# Substitutions in a minibinder against a nucleoside diphosphate kinase regulator

Target, a nucleoside diphosphate kinase regulator from the Parcubacteria group, possibly a single domain: MNTIYITKNDYEKLMSLINEKSSYDEHDKNLLAELGRATIVASQEIPNDVITMNSLVIFSDTQSGNQLEYWLVFPEDADITQKKISIFSPIGCALLGYKIGDLIEVDIPGGKKKLKVEKILHQPEAEGNYE

Starting binder, 63 residues: MIDEVIEAVLELAEEGPRDSEEIERRLREIARRYGVSLSLVEEFWLLLSGYPEAAEEFRRRRQ

Predicted structure:
């Protein structure tokens, strides 16, 4: 099981959003579990190769070879036409806190997809944005 | 077109819980209908399923 890192700010906001939900589906429960095992660090201390909220990430489907490039965002900012995916999507909740080079498995109907974190094009914390 | 694939995936996600075999069949049907790879349709499923606001936001932007 890979170690994941989450900033204190992201952790607190995500917990607040989850606590506002009237019901939890399987993805919400998985996100809660990931948050519960995460190493929580100050925004100034998060490694530059870790996916944080509002990061622009390149990841690949290792089975098809396809590369995907998306912003990982809070739900209020989600817009697939601008390549912004919600943290509550199956891919979104699987990516947070992982680092470049990590292999991540997500369930699909009929099987599993294996994704690889290829590159982080923008990480807010690397640019000095410590919201 | 890609927008039509996105809409089809969203419609499937909005139908609520279904067994995984039926969802897989529906995703294959979408791929065949629009002449795209199943992998692409599965990617949109993973990007768009699991939160209800996606459909409304996408459709509003297209209107």
């Amino acid at each position: 099981m890979n170690t994941i890192y989450i900033t204190k700010n992201d952790y607190e906001k995500l917990m607040s959003l989850i606590n506002e939900k009237s019901s939890y589906d399987e993805h919400d429960k998985n996100l809660l579990a990931e948050l519960g095992r995460a190493t929580i660090v100050a925004s100034q201390e998060i490694p530059n190769d870790v996916i944080t909220m509002n990061s622009l990430v390149i990841f690949s489907d290792t089975q098809s070879g396809n590369q995907l490039e998306y912003w990982l965002v809070f739900p209020e900012d989600a817009d697939i036409t601008q390549k912004k995916i919600s943290i509550f999507s199956p891919i979104g909740c699987a990516l947070l806190g992982y680092k470049i080079g990590d292999l991540i498995e997500v369930d699909i109907p009929g099987g599993k997809k294996k994704l690889k974190v290829e590159k982080i094009l923008h990480q807010p914390e690397a640019e000095g944005n410590y919201e | 077109m890609i927008d039509e694939v996105i809409e089809a995936v969203l419609e499937l996600a909005e139908e609520g819980p279904r067994d995984s075999e039926e969802i897989e069949r529906r995703l294959r049907e979408i791929a065949r209908r629009y002449g795209v790879s199943l992998s692409l349709v599965e990617e949109f499923w993973l990007l768009l399923s699991g939160y209800p606001e996606a459909a409304e936001e996408f459709r509003r932007r297209r209107q």

The site combined hydrophobic target residues, including L68, I80, I91 and P109, with charged ones such as D61, D79 and K113. The binder approached mainly through its third helix. All structures and binding outcomes here were computational estimates, and none was measured.

Each design was compared with its template, the best design so far, and only improvements were carried forward. Residues belong to the binder unless assigned to the target.

## D3E/R18E

Neither D3 in helix 1 nor loop residue R18 had a stable target contact. The pair gave a large predicted gain and entered the template. The binder shifted: E3 grazed target T81, E18 grazed target G110, and E43 gained a hydrogen bond to target Y70. Repositioning may explain the gain, which could not be credited to either substitution alone.

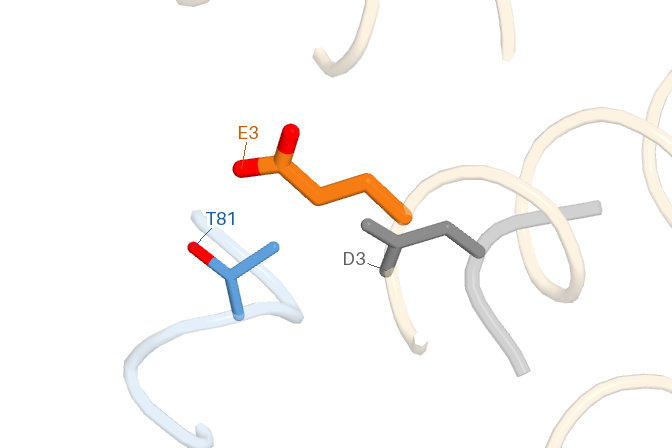
D3E beside target T81, with the old side chain gray, the new one orange and target residues blue. Throughout, dashed lines are the polar contacts of just the one model drawn; only those that persist from model to model count as bonds in the text.

## P17V

Loop residue P17 lightly touched target P109. Valine left predicted binding essentially unchanged and was not kept. It made the same glancing contact, suggesting that the proline ring mattered little.

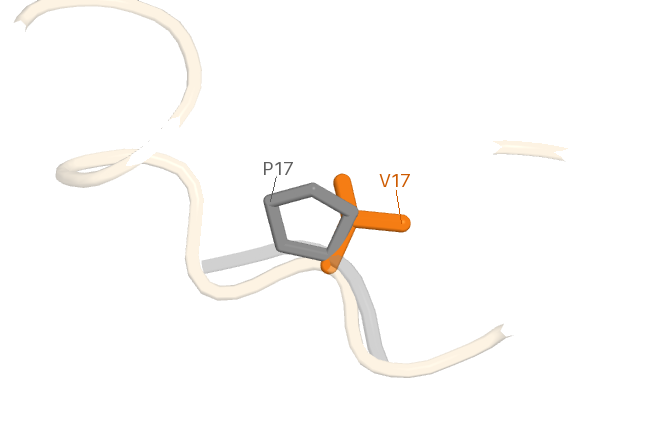
P17V, with no target residue near enough to draw.

## M1G/S49G

M1 had no stable target contact, while S49, in the loop after helix 3, rested against target P109. The glycines were predicted to improve binding, and both were kept. G1 remained free and G49 only brushed target P109. Glycine may have eased the turn, but the contacts did not explain the gain.

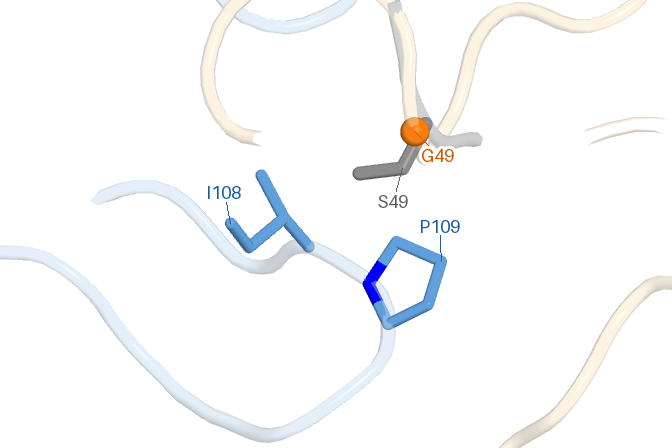
S49G beside target I108 and P109.

## I6S/E18T

I6 in helix 1 lay against target I80, and E18 grazed target G110. The predicted loss was large, and the binder could no longer be placed reliably. Removing a hydrophobic contact or a negative charge could have contributed.

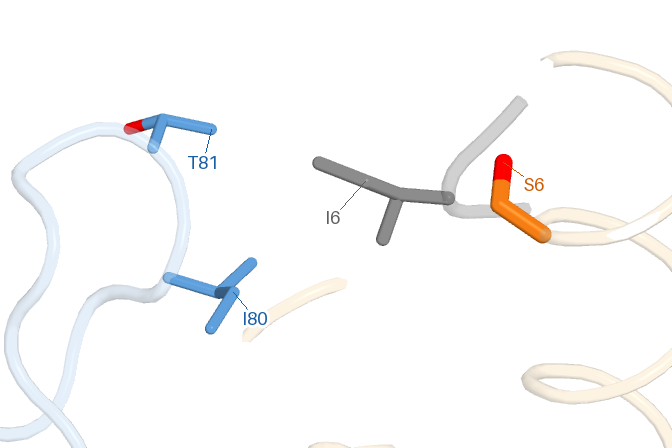
I6S beside target I80 and T81.

## I6S/E43D

I6 contacted target I80, while E43 in helix 3 touched target L68, hydrogen-bonded to target Y70 and formed a salt bridge with target K83. This design was a poorer predicted binder. S6 lost contact, and the shorter D43 bonded instead to target N66, near the like charge of target D61. Either change could have been costly.

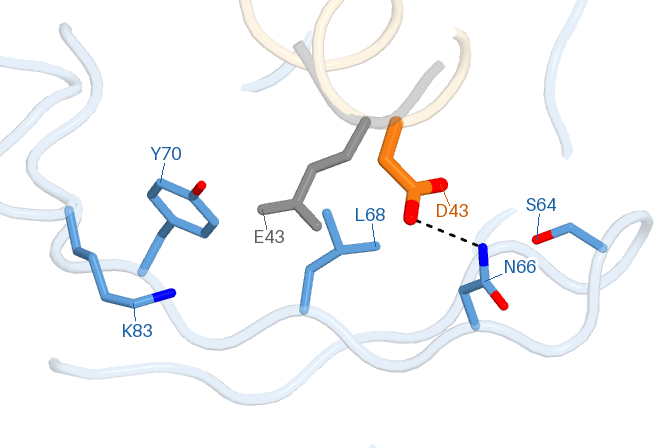
E43D among target S64, N66, L68, Y70 and K83.

## E43S/L48H

In helix 3, E43 engaged target L68, Y70 and K83, and L48 met target I80. Together the substitutions were predicted to impair binding greatly. S43 only brushed target L68; H48 still touched target I80, but L47 no longer did. Serine was probably too short for glutamate's bonds, though the more polar histidine may also have contributed.

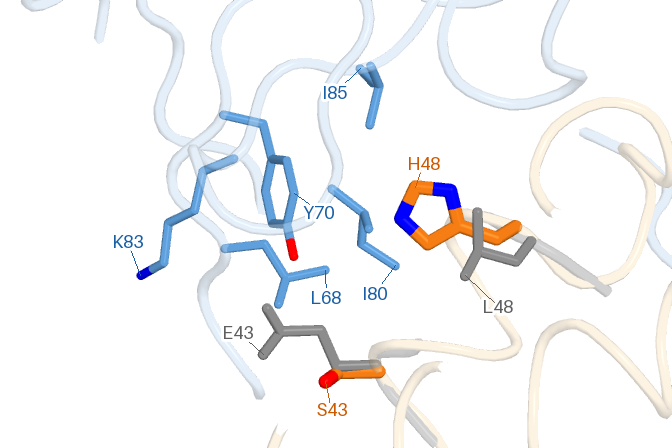
E43S/L48H among target L68, Y70, I80, K83 and I85.

## E43L

Leucine alone replaced E43, the partner of target Y70 and K83. A predicted loss followed. L43 retained contact with target L68 but could form neither polar bond, and L46 and L47 lost some packing. Hydrophobic bulk apparently could not replace the carboxylate.

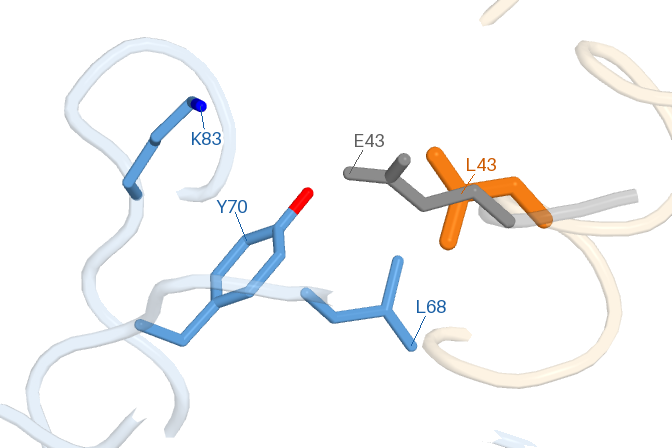
E43L beside target L68, Y70 and K83.

## E57R

E57 in helix 4 grazed target P75 and A78. Arginine made a much poorer predicted binder. R57 hydrogen-bonded to the backbone of target E76 and A78, but the binder shifted and E43 lost target Y70. The new bonds seemingly came at the expense of a better overall arrangement.

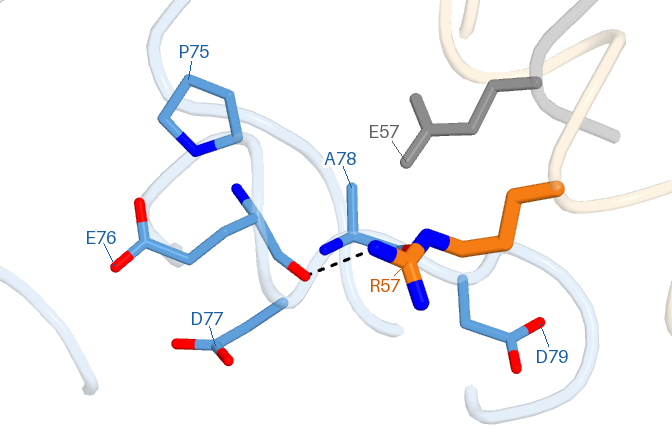
E57R beside target residues P75 through D79.

## F44Y

F44 in helix 3 rested on target I80. Tyrosine was predicted to improve binding and joined the template. Y44 kept the same contact while adding a hydroxyl group, so the contacts left the gain unexplained.

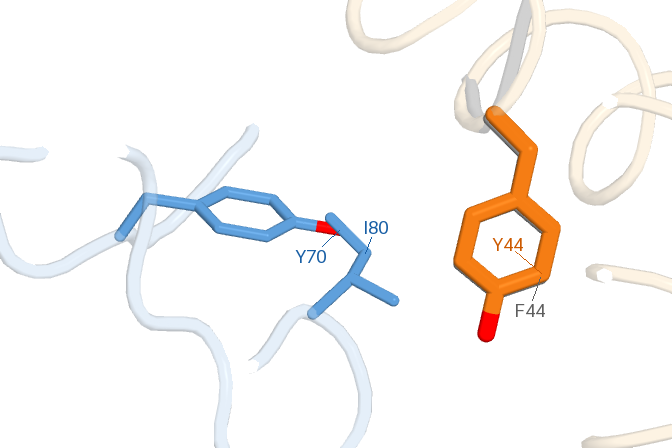
F44Y beside target Y70 and I80.

## V5A

V5 in helix 1 made no lasting target contact. Alanine brought a predicted loss. A5 also stayed clear of the target, yet the salt bridge from E43 to target K83 disappeared, along with some packing by L46 and Y51. Valine may have supported the binder's own fold.

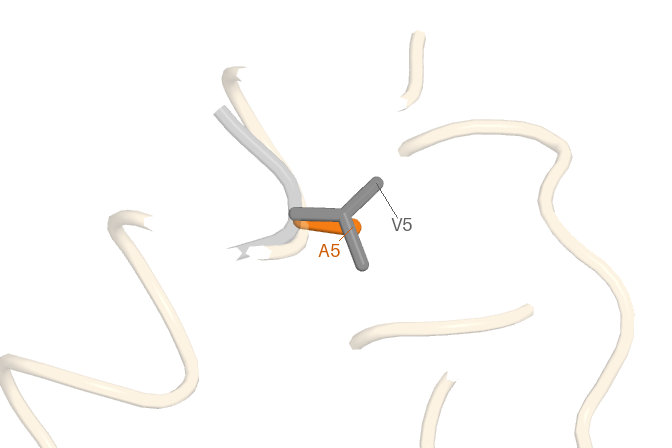
V5A, with no target residue near enough to draw.

## I2E/E29R

I2 in helix 1 and E29 in helix 2 both lacked stable target contacts. The pair was predicted to impair binding. Neither new residue engaged the target, but L46, Y51 and F58 lost contact with target L115, H27 and I80, respectively, suggesting an indirect effect.

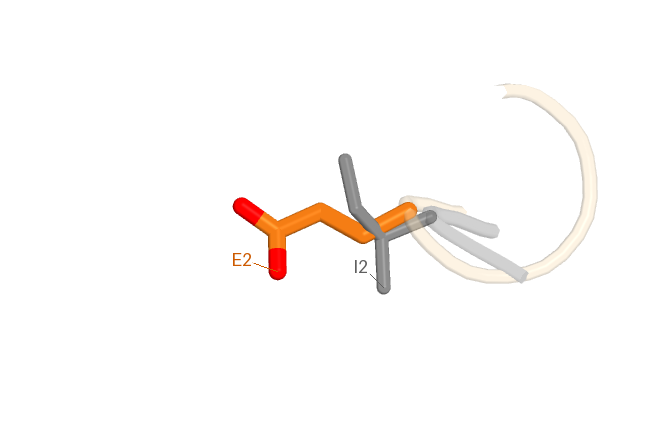
I2E, with no target residue in drawing range.

## E18N/L46E

E18 grazed target G110, while L46 in helix 3 nestled among target L68, I91, K113 and L115. The result was a poorer predicted binder. N18 brushed target P109 and G110; E46 met target I108, K113 and the like-charged D61. A carboxylate probably suited this largely hydrophobic patch poorly, although its effect was not isolated.

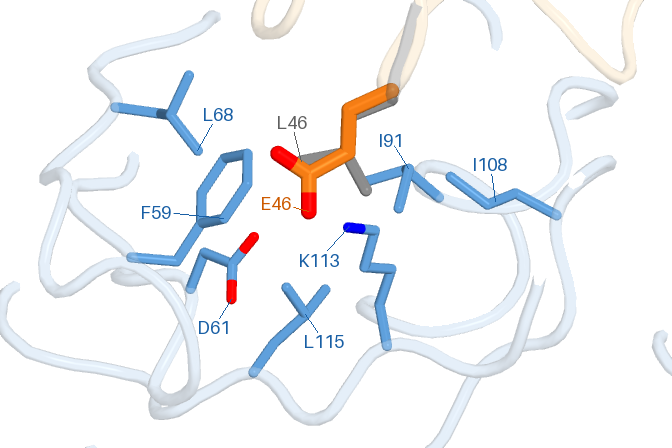
L46E among target F59, D61, L68, I91, I108, K113 and L115.

## I2E

I2, which had no stable target contact, was now replaced alone. Predicted binding stayed about the same, and the template was retained. E2 just reached target T81. The earlier I2E/E29R loss therefore probably arose from E29R or from the combination.

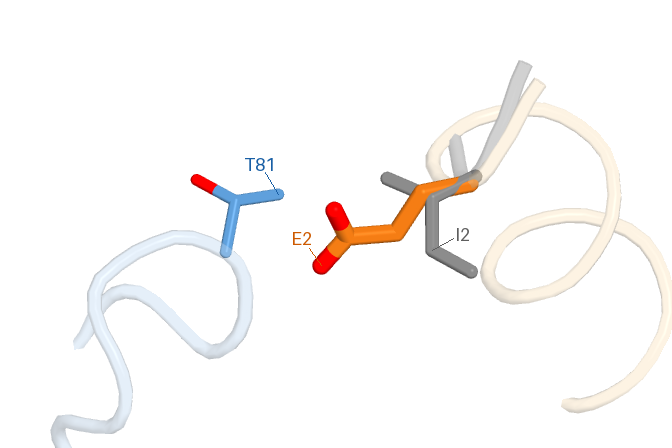
I2E beside target T81.

## R61S

R61 in helix 4 hydrogen-bonded to the backbone of target A78. Serine was predicted to impair binding. S61 touched target D79 but lacked that bond. Arginine's reach and positive charge likely suited this acidic loop better.

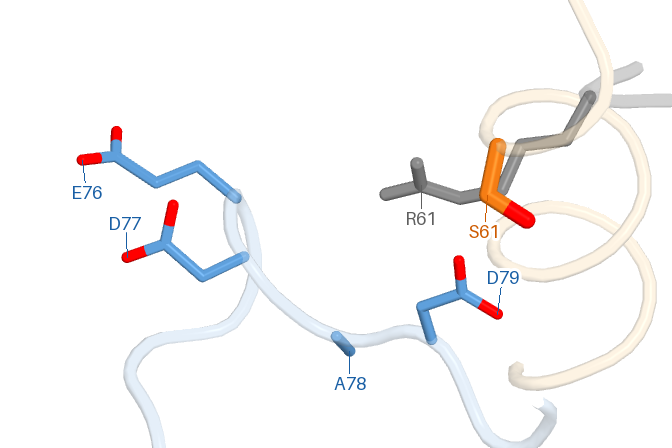
R61S beside target E76, D77, A78 and D79.

## E57K

Lysine replaced E57, which lightly contacted target P75 and A78. The predicted loss was large. Like arginine, K57 bonded to the backbone of target E76 and A78, while the binder shifted and E43 lost target Y70. A positive charge here probably drew the binder into a less favorable position.

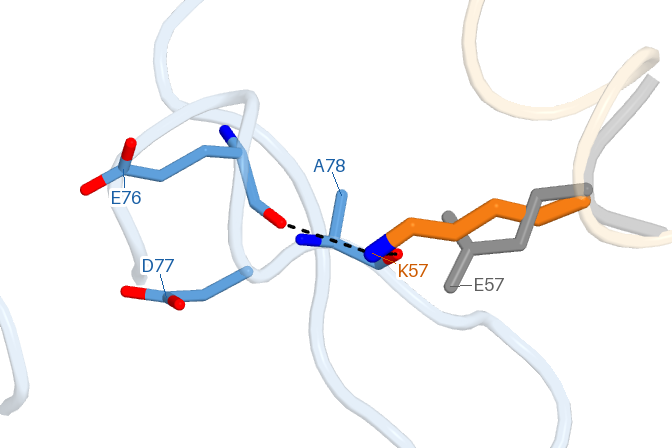
E57K beside target E76, D77 and A78, with the old binder superimposed on the new pose.

## E3T/I23Y

E3 grazed target T81, and I23 in helix 2 leaned on target P109. This pair produced a predicted loss. T3 made no stable contact, Y23 covered target P109 and G110, and Y51 lost target H27. The bulkier ring may have disturbed the fit, but the two effects were not separated.

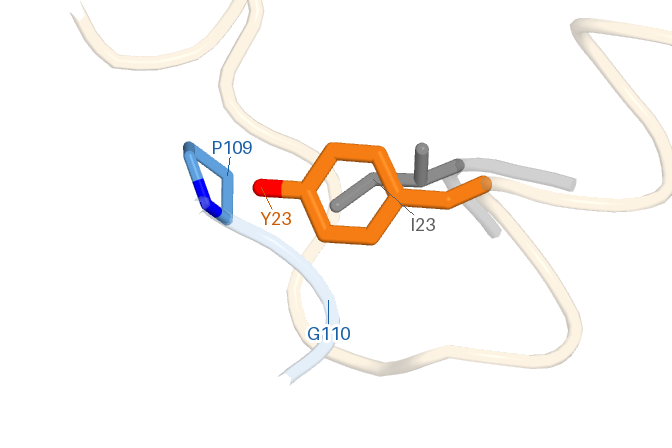
I23Y beside target P109 and G110.

## E43Q/L47F

E43 bonded to target Y70 and K83, and L47, a helical turn away, sat among target Y70, I80, I85 and I91. The design was a much poorer predicted binder. Q43 kept the hydrogen bond but lost the salt bridge. F47 additionally reached target F59, while L46, Y51 and F58 lost contacts. Lost charge, crowding or both may have been responsible.

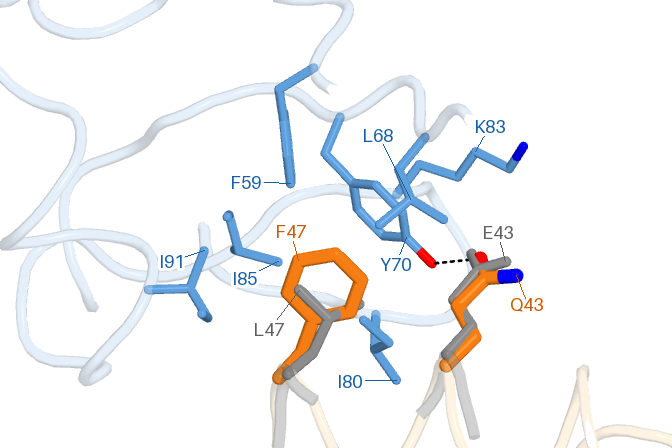
E43Q/L47F among target F59, L68, Y70, I80, K83, I85 and I91.

## G50Y/Y51D

In the loop after helix 3, G50 skimmed target H27, P90 and P109, while Y51 lay against target H27, F88, S89 and P90. The substitutions were predicted to impair binding. Y50 met target I108 and P109, D51 retained only target S89 and P90, and W45 lost its hydrogen bond to the backbone of target P109. The relocated ring apparently did not make up for the lost contacts.

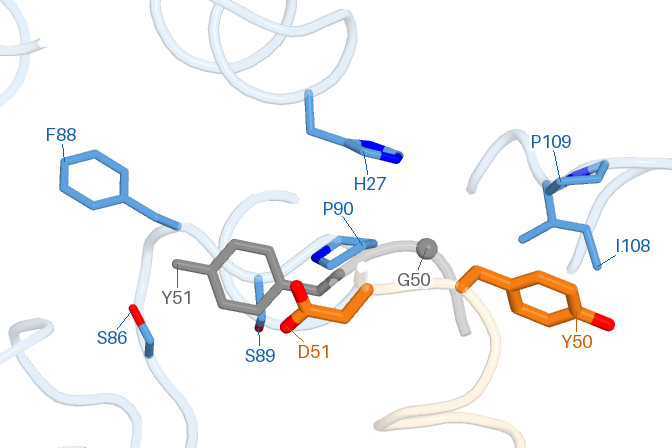
G50Y/Y51D among target H27, S86, F88, S89, P90, I108 and P109.

## M1G/D3E/R18E/F44Y/S49G

The best design combined these retained substitutions. It was a far better predicted binder than the starting sequence, with a confidently modelled interface.

Final binder: GIEEVIEAVLELAEEGPEDSEEIERRLREIARRYGVSLSLVEEYWLLLGGYPEAAEEFRRRRQ

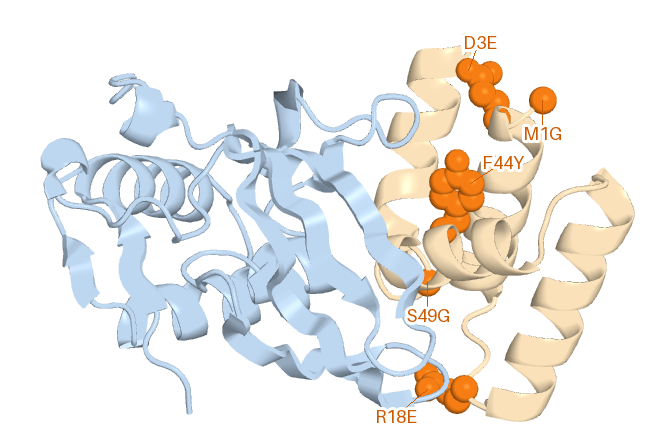
The final complex, with the target pale blue, the binder pale orange and the substituted side chains as orange spheres.

## What the predictions favor

The predictions favored a hydrophobic face on helix 3, with L46 and L47 covering target L68, I85, I91 and L115, and Y44 joining I6 and F58 around target I80. Beside this face, glutamate at position 43 had the length and charge to engage target Y70 and K83. Every design replacing it fared worse, though only E43L tested it alone.

Around the edge, the favored arrangement placed I23 and W45 on target P109, aromatic Y51 against target H27 and P90, and the long R61 at the backbone of target A78. The pairs E3/E18 and G1/G49 were also preferred, without individual credit.

The predictions argued against a positive charge at position 57 and against shortening V5 or R61. Less certainly, because the evidence came from paired substitutions, they disfavored serine at 6, acidic residues at 46 or 51, and aromatic rings at 23, 47 or 50. New contacts did not ensure a predicted gain when existing ones were lost.